# Reshaping an antibody against a Ruminococcus BetR domain

The target is a BetR domain-containing protein from Ruminococcus, possibly just one domain of it: MTDTQLLMSCIKNCKLNVKSVAAQLNLTRQGFWKKITGRSEFKQSEIGKLTRLLKLDVDTQYKIFFANAVD

The starting antibody Fv is: VH: EVQLVESGGGLVKPGGSLKLSCAASGFTFSSSSMSWVRQTPEKRLELVAHISHDGSSKYYPDTVKGRFTISRDNAKNTLYLQMSSLKSEDTAMYYCTRNEGNAFLFEYWGQGTTLTVSS VL: DIVMTQSHKFMSTSVGDRVSITCKASQDIDEFLAWYQQRPGQSPKLLIYSADFRYTGVPDRFTGSGSGTDFTFTISSVQAEDLAVYYCQQIFQKPTTFGGGTKLEIK

The predicted pose of the binder on its target:
Amino acid sequence: MTDTQLLMSCIKNCKLNVKSVAAQLNLTRQGFWKKITGRSEFKQSEIGKLTRLLKLDVDTQYKIFFANAVD
Amino acid sequence: EVQLVESGGGLVKPGGSLKLSCAASGFTFSSSSMSWVRQTPEKRLELVAHISHDGSSKYYPDTVKGRFTISRDNAKNTLYLQMSSLKSEDTAMYYCTRNEGNAFLFEYWGQGTTLTVSS
Amino acid sequence: DIVMTQSHKFMSTSVGDRVSITCKASQDIDEFLAWYQQRPGQSPKLLIYSADFRYTGVPDRFTGSGSGTDFTFTISSVQAEDLAVYYCQQIFQKPTTFGGGTKLEIK
Repeated sequence: MTDTQLLMSCIKNCKLNVKSVAAQLNLTRQGFWKKITGRSEFKQSEIGKLTRLLKLDVDTQYKIFFANAVD
Repeated sequence: EVQLVESGGGLVKPGGSLKLSCAASGFTFSSSSMSWVRQTPEKRLELVAHISHDGSSKYYPDTVKGRFTISRDNAKNTLYLQMSSLKSEDTAMYYCTRNEGNAFLFEYWGQGTTLTVSS
Repeated sequence: DIVMTQSHKFMSTSVGDRVSITCKASQDIDEFLAWYQQRPGQSPKLLIYSADFRYTGVPDRFTGSGSGTDFTFTISSVQAEDLAVYYCQQIFQKPTTFGGGTKLEIK
């Protein structure tokens, strides 16, 4: 389950917005919204792109995408 | 159809305690994040508490932190709010809400239960 | 905390009119803004999320727009059942906060 608030904070800290991040992932805004709220899962390639785009370290990546992945 | 039915409201003196309940049906309760949201007599809406689907993560704004405890019983499809050290400012209609995923979007709301804190 | 301001507490309109309700955030919240409707005697109902997405079952006369700090909620052709208080909410930062509400009155 994605940590929605931490991900949005990372996007803002990089001076980005949802629209531009969605475009970088080749997603519509609606498709990206479903993923950041946990209604749809990110693909491994999307997690990789987000990690590079947002300059996530391993600990932050784990907290965003994997720490609550038990559903 | 989604149903959320709050109960347990009433009149309480300042410093008192009360526990609210919310009976849920019409959806998979154990897969949903839940919140309590209150509406003051001035009609302002405020988040009171939030709980993840399995109860592992809880959030409280500073106005109630340390005084209120949110909990859930997934076997009984019931959400709870334990309130203590009640103040007149806690007087409000308390709504049980279902959230979209981990966002603070309140998709469904119950009818509410009223708490009045008065001398 | 992020303060959400709805500058008009009341607005008056007629059936069939187009009406717009505004909401301003005290800081940039990107598109993380929701709109709720509360009809008299009822609990709030989610209408719009992420600034412009209609929630399931919401009629298409209800639209939202904006990003950053300035947001607008529009009813393209008001109906009698649209008599309600409308609230905006930022979902960008904890604690989530609501605007003070705008009561739409139908002449």

The site spans the target's N-terminal residues, a patch around Val18, and the stretch from Arg29 to Arg39, which includes Trp33. Antibody residues are marked VH or VL, and all others belong to the target. Numbering runs sequentially along each chain.

Plausible as they may look, the structures and binding effects here are all computed, with none measured. Each step is compared with the working design, the best one so far.

## Aspartate in place of VH Asn99, asparagine in place of VL Asp52

What happens when a charge moves between chains? VH Asn99 has no stable contact, while VL Asp52, in CDR-L2, forms a salt bridge with Arg29.

The pair is predicted to bind worse. VL Asn52 offers Arg29 only a hydrogen bond, and VH Asp99 finds no steady partner. The lost charge pairing may matter, though CDR-H3 contacts also shift.

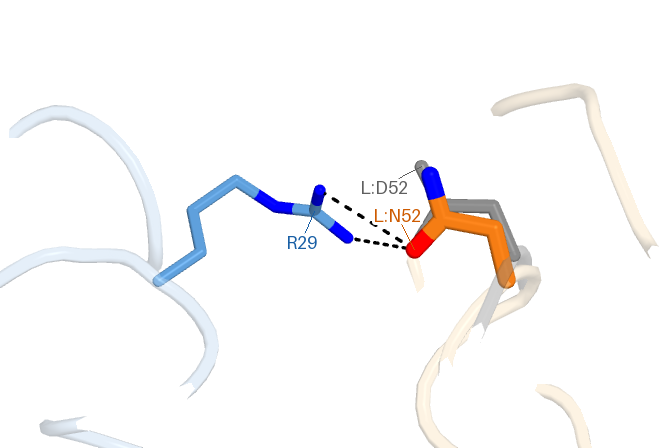
Asparagine in place of VL Asp52 beside Arg29, with the old side chain gray, the new one orange and target residues blue. In every panel, a dashed line is a polar contact in that particular model; only those that persist from model to model count as bonds in the text.

## Aspartate in place of VH Asn102, leucine in place of VL Phe53

How do an added acid and a smaller hydrophobe fare? VH Asn102, in CDR-H3, touches Met1 and hydrogen-bonds to the backbones of Thr2 and Thr37. VL Phe53 rests against Arg29 and Gln30.

The variant comes out behind in the prediction. VH Asp102 loses those contacts and sits near Asp3, which probably repels it. VL Leu53 reaches only Gln30.

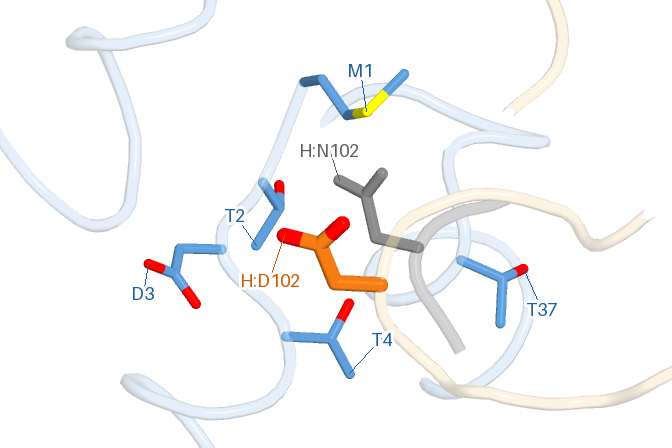
Aspartate in place of VH Asn102, with Met1, Thr2, Asp3 and Thr37.

## Phenylalanine in place of VH Asn102, glutamate in place of VL Ile91

What if one position turns oily and another charged? VH Asn102 bonds to the target's backbone. VL Ile91, in CDR-L3, lies against Trp33, and its backbone bonds to Gln5.

The predicted effect is strongly negative. No reliable pose emerges, but losing a polar side chain or crowding a charge against Trp33 could each be costly.

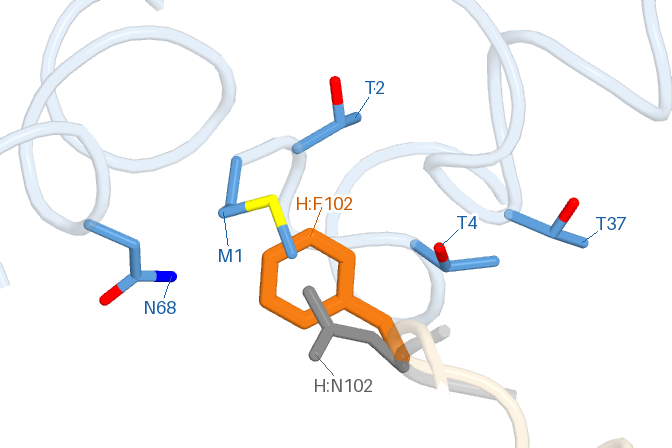
Phenylalanine in place of VH Asn102, with Met1, Thr2 and Thr37.

## Threonine in place of VH Asp54, glutamate in place of VL Asp30

What comes of removing one acid and lengthening another? VH Asp54, in CDR-H2, has no steady partner. VL Asp30, in CDR-L1, touches Asn17 and Val18 and hydrogen-bonds to the Val18 backbone.

Together they are predicted to impair binding. The pose is uncertain, though glutamate may be too long for that backbone bond.

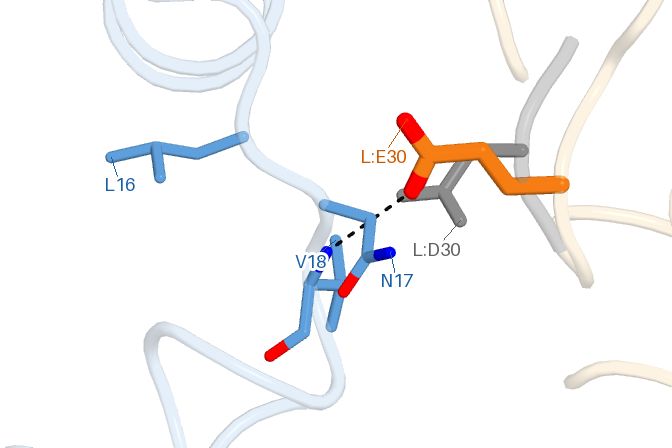
Glutamate in place of VL Asp30, with Leu16, Asn17 and Val18.

## Glutamine in place of VH Glu107, aspartate in place of VL Glu31

How do two salt bridges respond to subtle changes? VH Glu107 pairs with Arg39, and VL Glu31 pairs with Arg29 while touching Val18.

This variant is inferior by the score. VL Asp31 keeps its bridge and bonds to Trp33 but leaves Val18, while VH Gln107 only grazes Arg39. Either loss could be responsible.

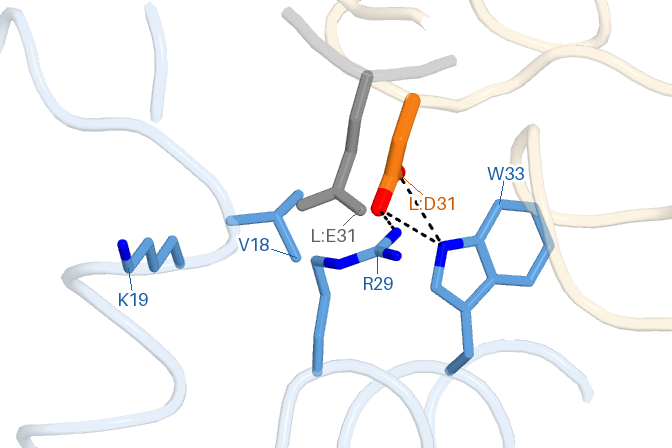
Aspartate in place of VL Glu31, with Val18, Arg29 and Trp33.

## Phenylalanine in place of VL Tyr49, leucine in place of VL Phe53

What does trimming two aromatics do? VL Tyr49, a framework residue, leans on Trp33, and VL Phe53 covers Arg29 and Gln30.

The design is predicted to bind worse. VL Phe49 still meets Trp33, but VL Leu53 again misses Arg29. A flat ring may suit the arginine better, although leucine is never tested alone.

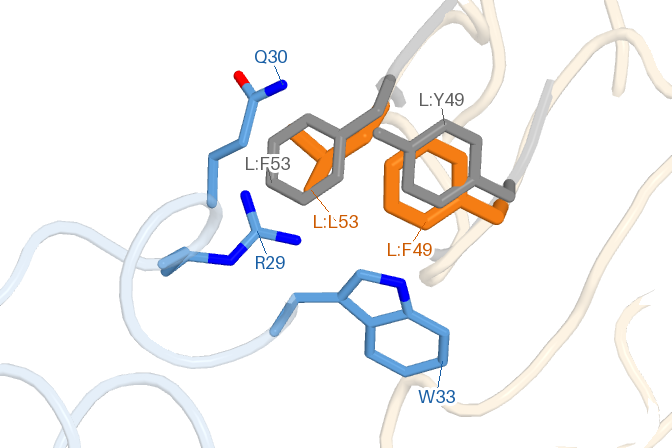
Phenylalanine in place of VL Tyr49 and leucine in place of VL Phe53, with Arg29, Gln30 and Trp33.

## Arginine in place of VL Asp30

How does a charge reversal play out? VL Asp30 sits against Asn17 and bonds to the Val18 backbone.

This single change comes out far behind in the prediction, with no trustworthy pose. Along with the glutamate result, that suggests a need for a short hydrogen-bond acceptor. Nearby target lysines may also repel arginine.

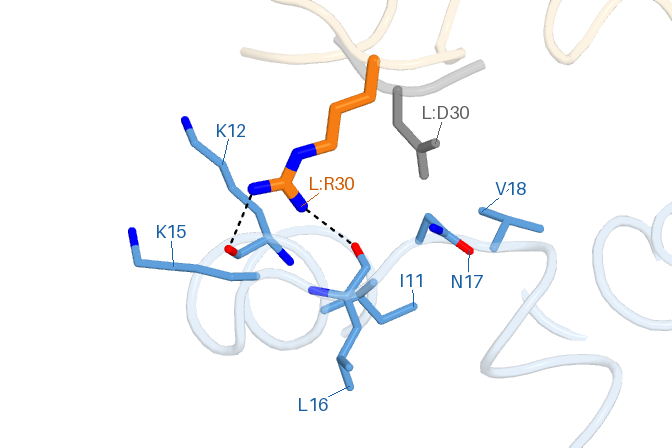
Arginine in place of VL Asp30, with Lys12, Lys15, Asn17 and Val18.

## Tyrosine in place of VH Asn102, aspartate in place of VL Phe92

What if one loop gains a ring and another loses one? VH Asn102 contacts Met1, Thr2 and Thr37, while VL Phe92 lies across Met8 and Lys12.

The predicted effect is negative, and the binding geometry is unresolved. Tyrosine may fit poorly where asparagine bonded, and aspartate is an unlikely partner for the oily Met8.

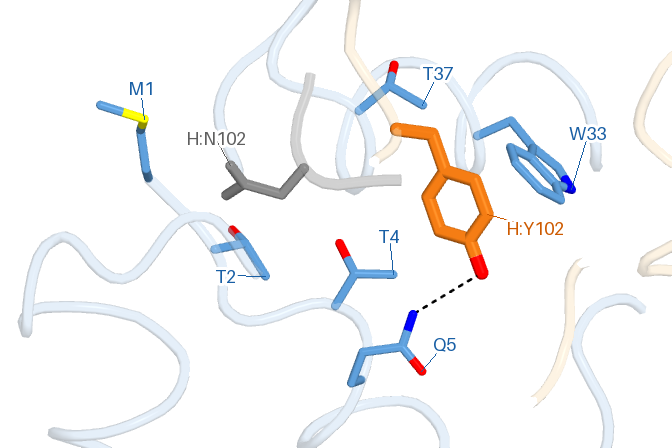
Tyrosine in place of VH Asn102, with Met1, Thr2 and Thr37.

## Asparagine in place of VL Ser50

What does a larger polar group do in CDR-L2? VL Ser50 touches Trp33, and its backbone hydrogen-bonds to Arg29.

The change is predicted to improve binding and joins the working design. VL Asn50 keeps the same contacts, while VH Glu100 stops packing against Arg39 and VL Ile91 loses its bond to Gln5. These contacts do not explain the gain.

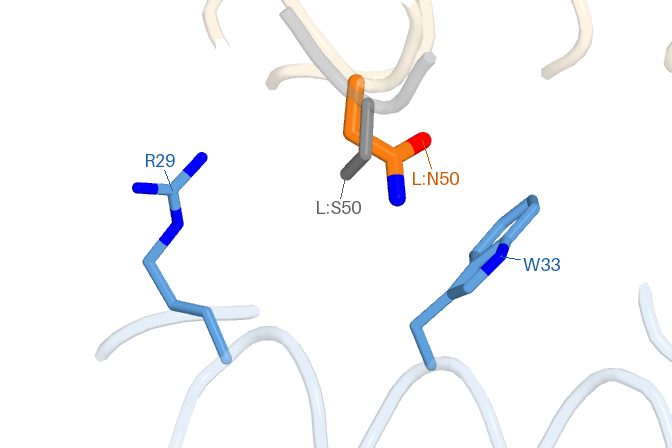
Asparagine in place of VL Ser50, with Arg29 and Trp33.

## Arginine in place of VH Gly101, leucine in place of VL Asp52

How does a more positive binding surface fare? VH Gly101 just brushes Thr37 and Arg39, and VL Asp52 pairs with Arg29.

The variant is predicted to bind much worse and cannot be placed with confidence. Leucine cannot form the salt bridge, and the new arginine may crowd or repel Arg39.

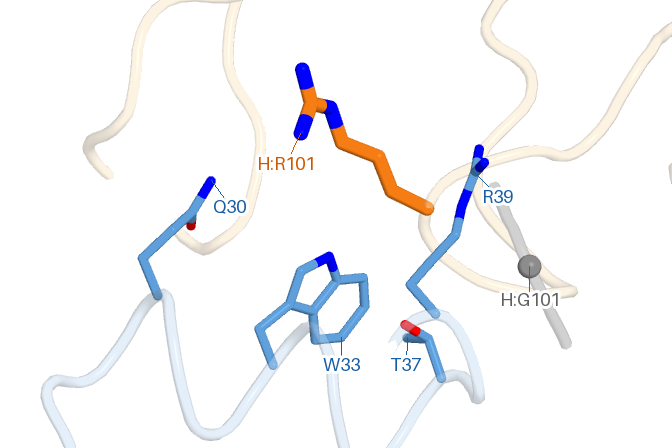
Arginine in place of VH Gly101, laid onto the earlier design's pose, with Trp33, Thr37 and Arg39.

## Serine in place of VH His53, tryptophan in place of VH Glu100

What happens when CDR-H2 loses a ring and CDR-H3 gains one? VH His53 has no lasting contact. VH Glu100 now touches and hydrogen-bonds to Trp33 and forms a salt bridge with Arg39.

The pair comes out ahead in the prediction, and both changes are kept. VH Trp100 spreads across Trp33, Thr37 and Arg39 and hydrogen-bonds to Thr37, while VH Ser53 has no steady contact. Broad packing plausibly outweighs the lost bridge, though neither change is isolated.

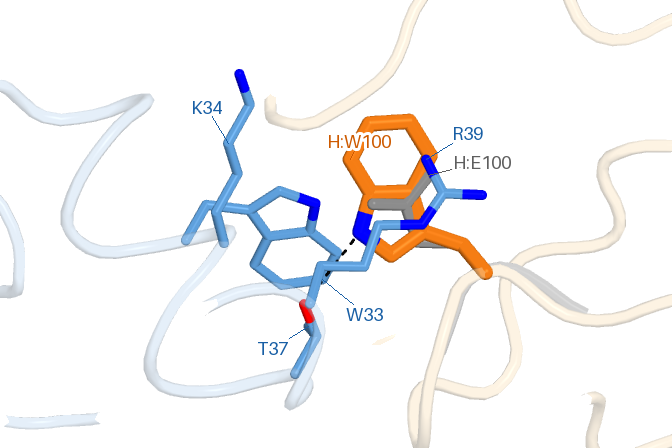
Tryptophan in place of VH Glu100, with Trp33, Thr37 and Arg39.

## Glutamate in place of VL Asp52

What difference does one extra carbon make? VL Asp52 holds a salt bridge with Arg29.

The result is far inferior by the score. The bridge survives, but across the interface VH Asn102, VH Ala103 and VH Phe104 lose their packing against Thr37, Trp33 and Gln5, respectively. The longer acid may keep its partner only by shifting the antibody.

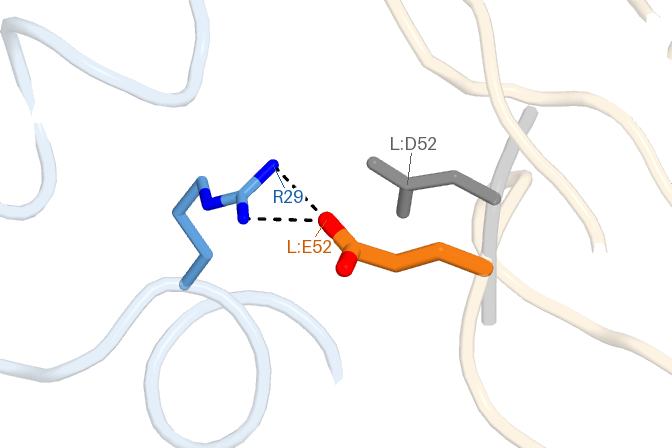
Glutamate in place of VL Asp52, with Arg29.

## Tyrosine in place of VH Glu107, alanine in place of VL Tyr49

What comes of moving a tyrosine between chains? VH Glu107 pairs with Arg39. VL Tyr49 rests on Trp33 and now also hydrogen-bonds to Gln30.

This is predicted to impair binding severely, and no dependable pose is found. Losing both a salt bridge and a ring beside Trp33 is the likely cause.

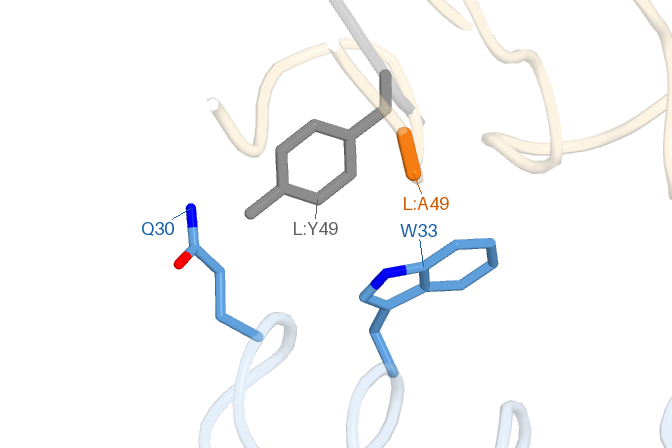
Alanine in place of VL Tyr49, with Gln30 and Trp33.

## Lysine in place of VH Arg98, arginine in place of VL Lys94

Does the kind of positive side chain matter? VH Arg98 sits near the like-charged Arg39, and VL Lys94 touches Gln5.

Predicted binding is about the same, so the working design stands. Both replacements keep the charge and neighbor of the original, which probably explains the tie.

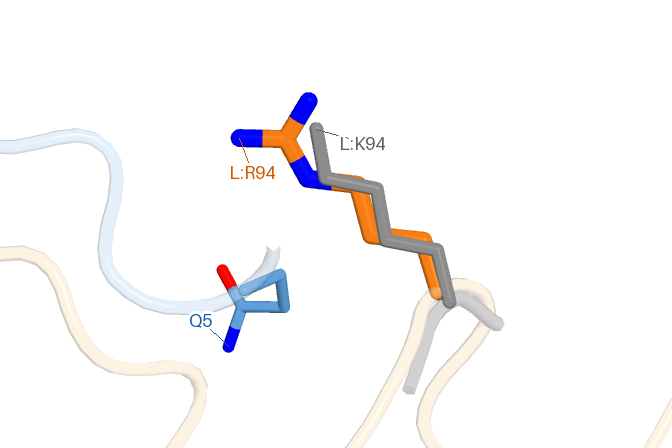
Arginine in place of VL Lys94, with Gln5.

## Serine in place of VH Asp54, lysine in place of VH Phe106

What can changes outside the main contacts do? Neither VH Asp54 nor VH Phe106, in CDR-H3, steadily touches the target.

The variant is superior by the score and becomes the working design. VH Ser54 grazes Asp71 and VH Lys106 has no stable contact, but its neighbor VH Leu105 now meets Trp33. Less repulsion near Asp71 or a resettled loop could be responsible. Threonine also removed this acid without a predicted gain, though its companion change at VL Asp30 clouds the comparison.

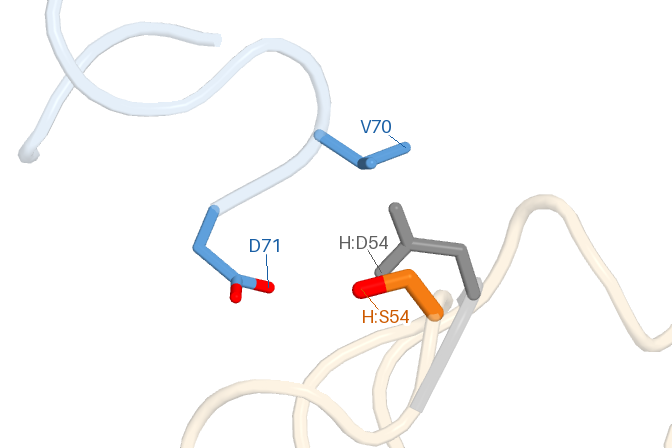
Serine in place of VH Asp54, with Val70 and Asp71.

## Glutamate in place of VH Trp100, leucine in place of VL Phe92

How does the interface respond to two fewer aromatics? VH Trp100 covers Trp33, Thr37 and Arg39, and VL Phe92 spans Met8 and Lys12.

The pair is predicted to bind worse. VH Glu100 regains its Arg39 bridge and Trp33 hydrogen bond but gives up Thr37, and VL Leu92 reaches only Met8. Reduced coverage at either position could explain it.

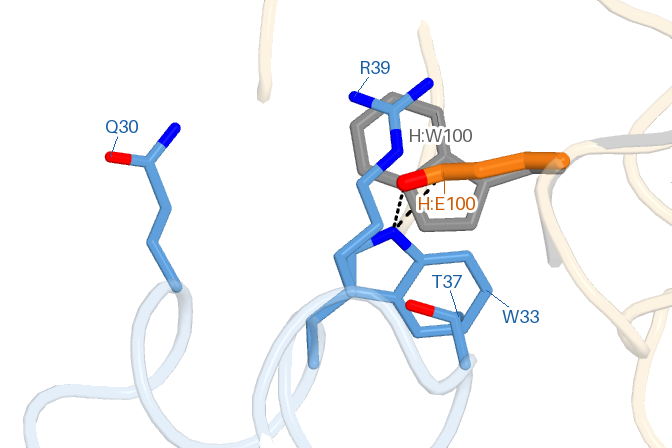
Glutamate in place of VH Trp100, with Trp33, Thr37 and Arg39.

## The final design

The best design carries VH Ser53, VH Ser54, VH Trp100, VH Lys106 and VL Asn50. It is predicted to bind far better than the start, with a confidently modelled interface.

Its sequence is: VH: EVQLVESGGGLVKPGGSLKLSCAASGFTFSSSSMSWVRQTPEKRLELVAHISSSGSSKYYPDTVKGRFTISRDNAKNTLYLQMSSLKSEDTAMYYCTRNWGNAFLKEYWGQGTTLTVSS VL: DIVMTQSHKFMSTSVGDRVSITCKASQDIDEFLAWYQQRPGQSPKLLIYNADFRYTGVPDRFTGSGSGTDFTFTISSVQAEDLAVYYCQQIFQKPTTFGGGTKLEIK

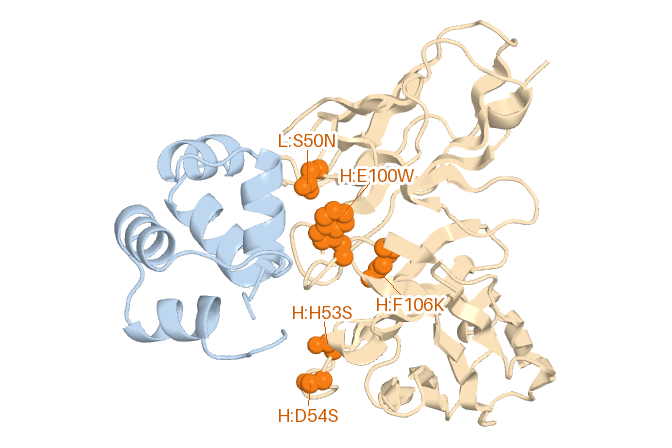
The final complex, with the target pale blue, the antibody pale orange and side chains that differ from the start as orange spheres.

## What this target wants

The predictions favor a well-covered Trp33, surrounded by VH Trp100, VH Ala103, VH Leu105, VL Phe32, VL Tyr49, VL Asn50 and VL Ile91. They also favor broad rings at VL Phe53, over Arg29 and Gln30, and VL Phe92, over Met8 and Lys12.

The target's arginines are best met by acids: VL Glu31 and VL Asp52 for Arg29, and VH Glu107 for Arg39. The exposed backbone suits small polar groups, with VL Asp30 at Val18 and VH Asn102 at Thr2 and Thr37. Near Asp71, the favored CDR-H2 is rich in serine, and VH Ser52 supplies a hydrogen bond.

The clearest things to avoid, each predicted to be very costly alone, are arginine in place of VL Asp30 and glutamate in place of VL Asp52. Paired changes argue more tentatively against acids or rings at VH 102, acids at VL 91 and VL 92, and shrinking the interface aromatics.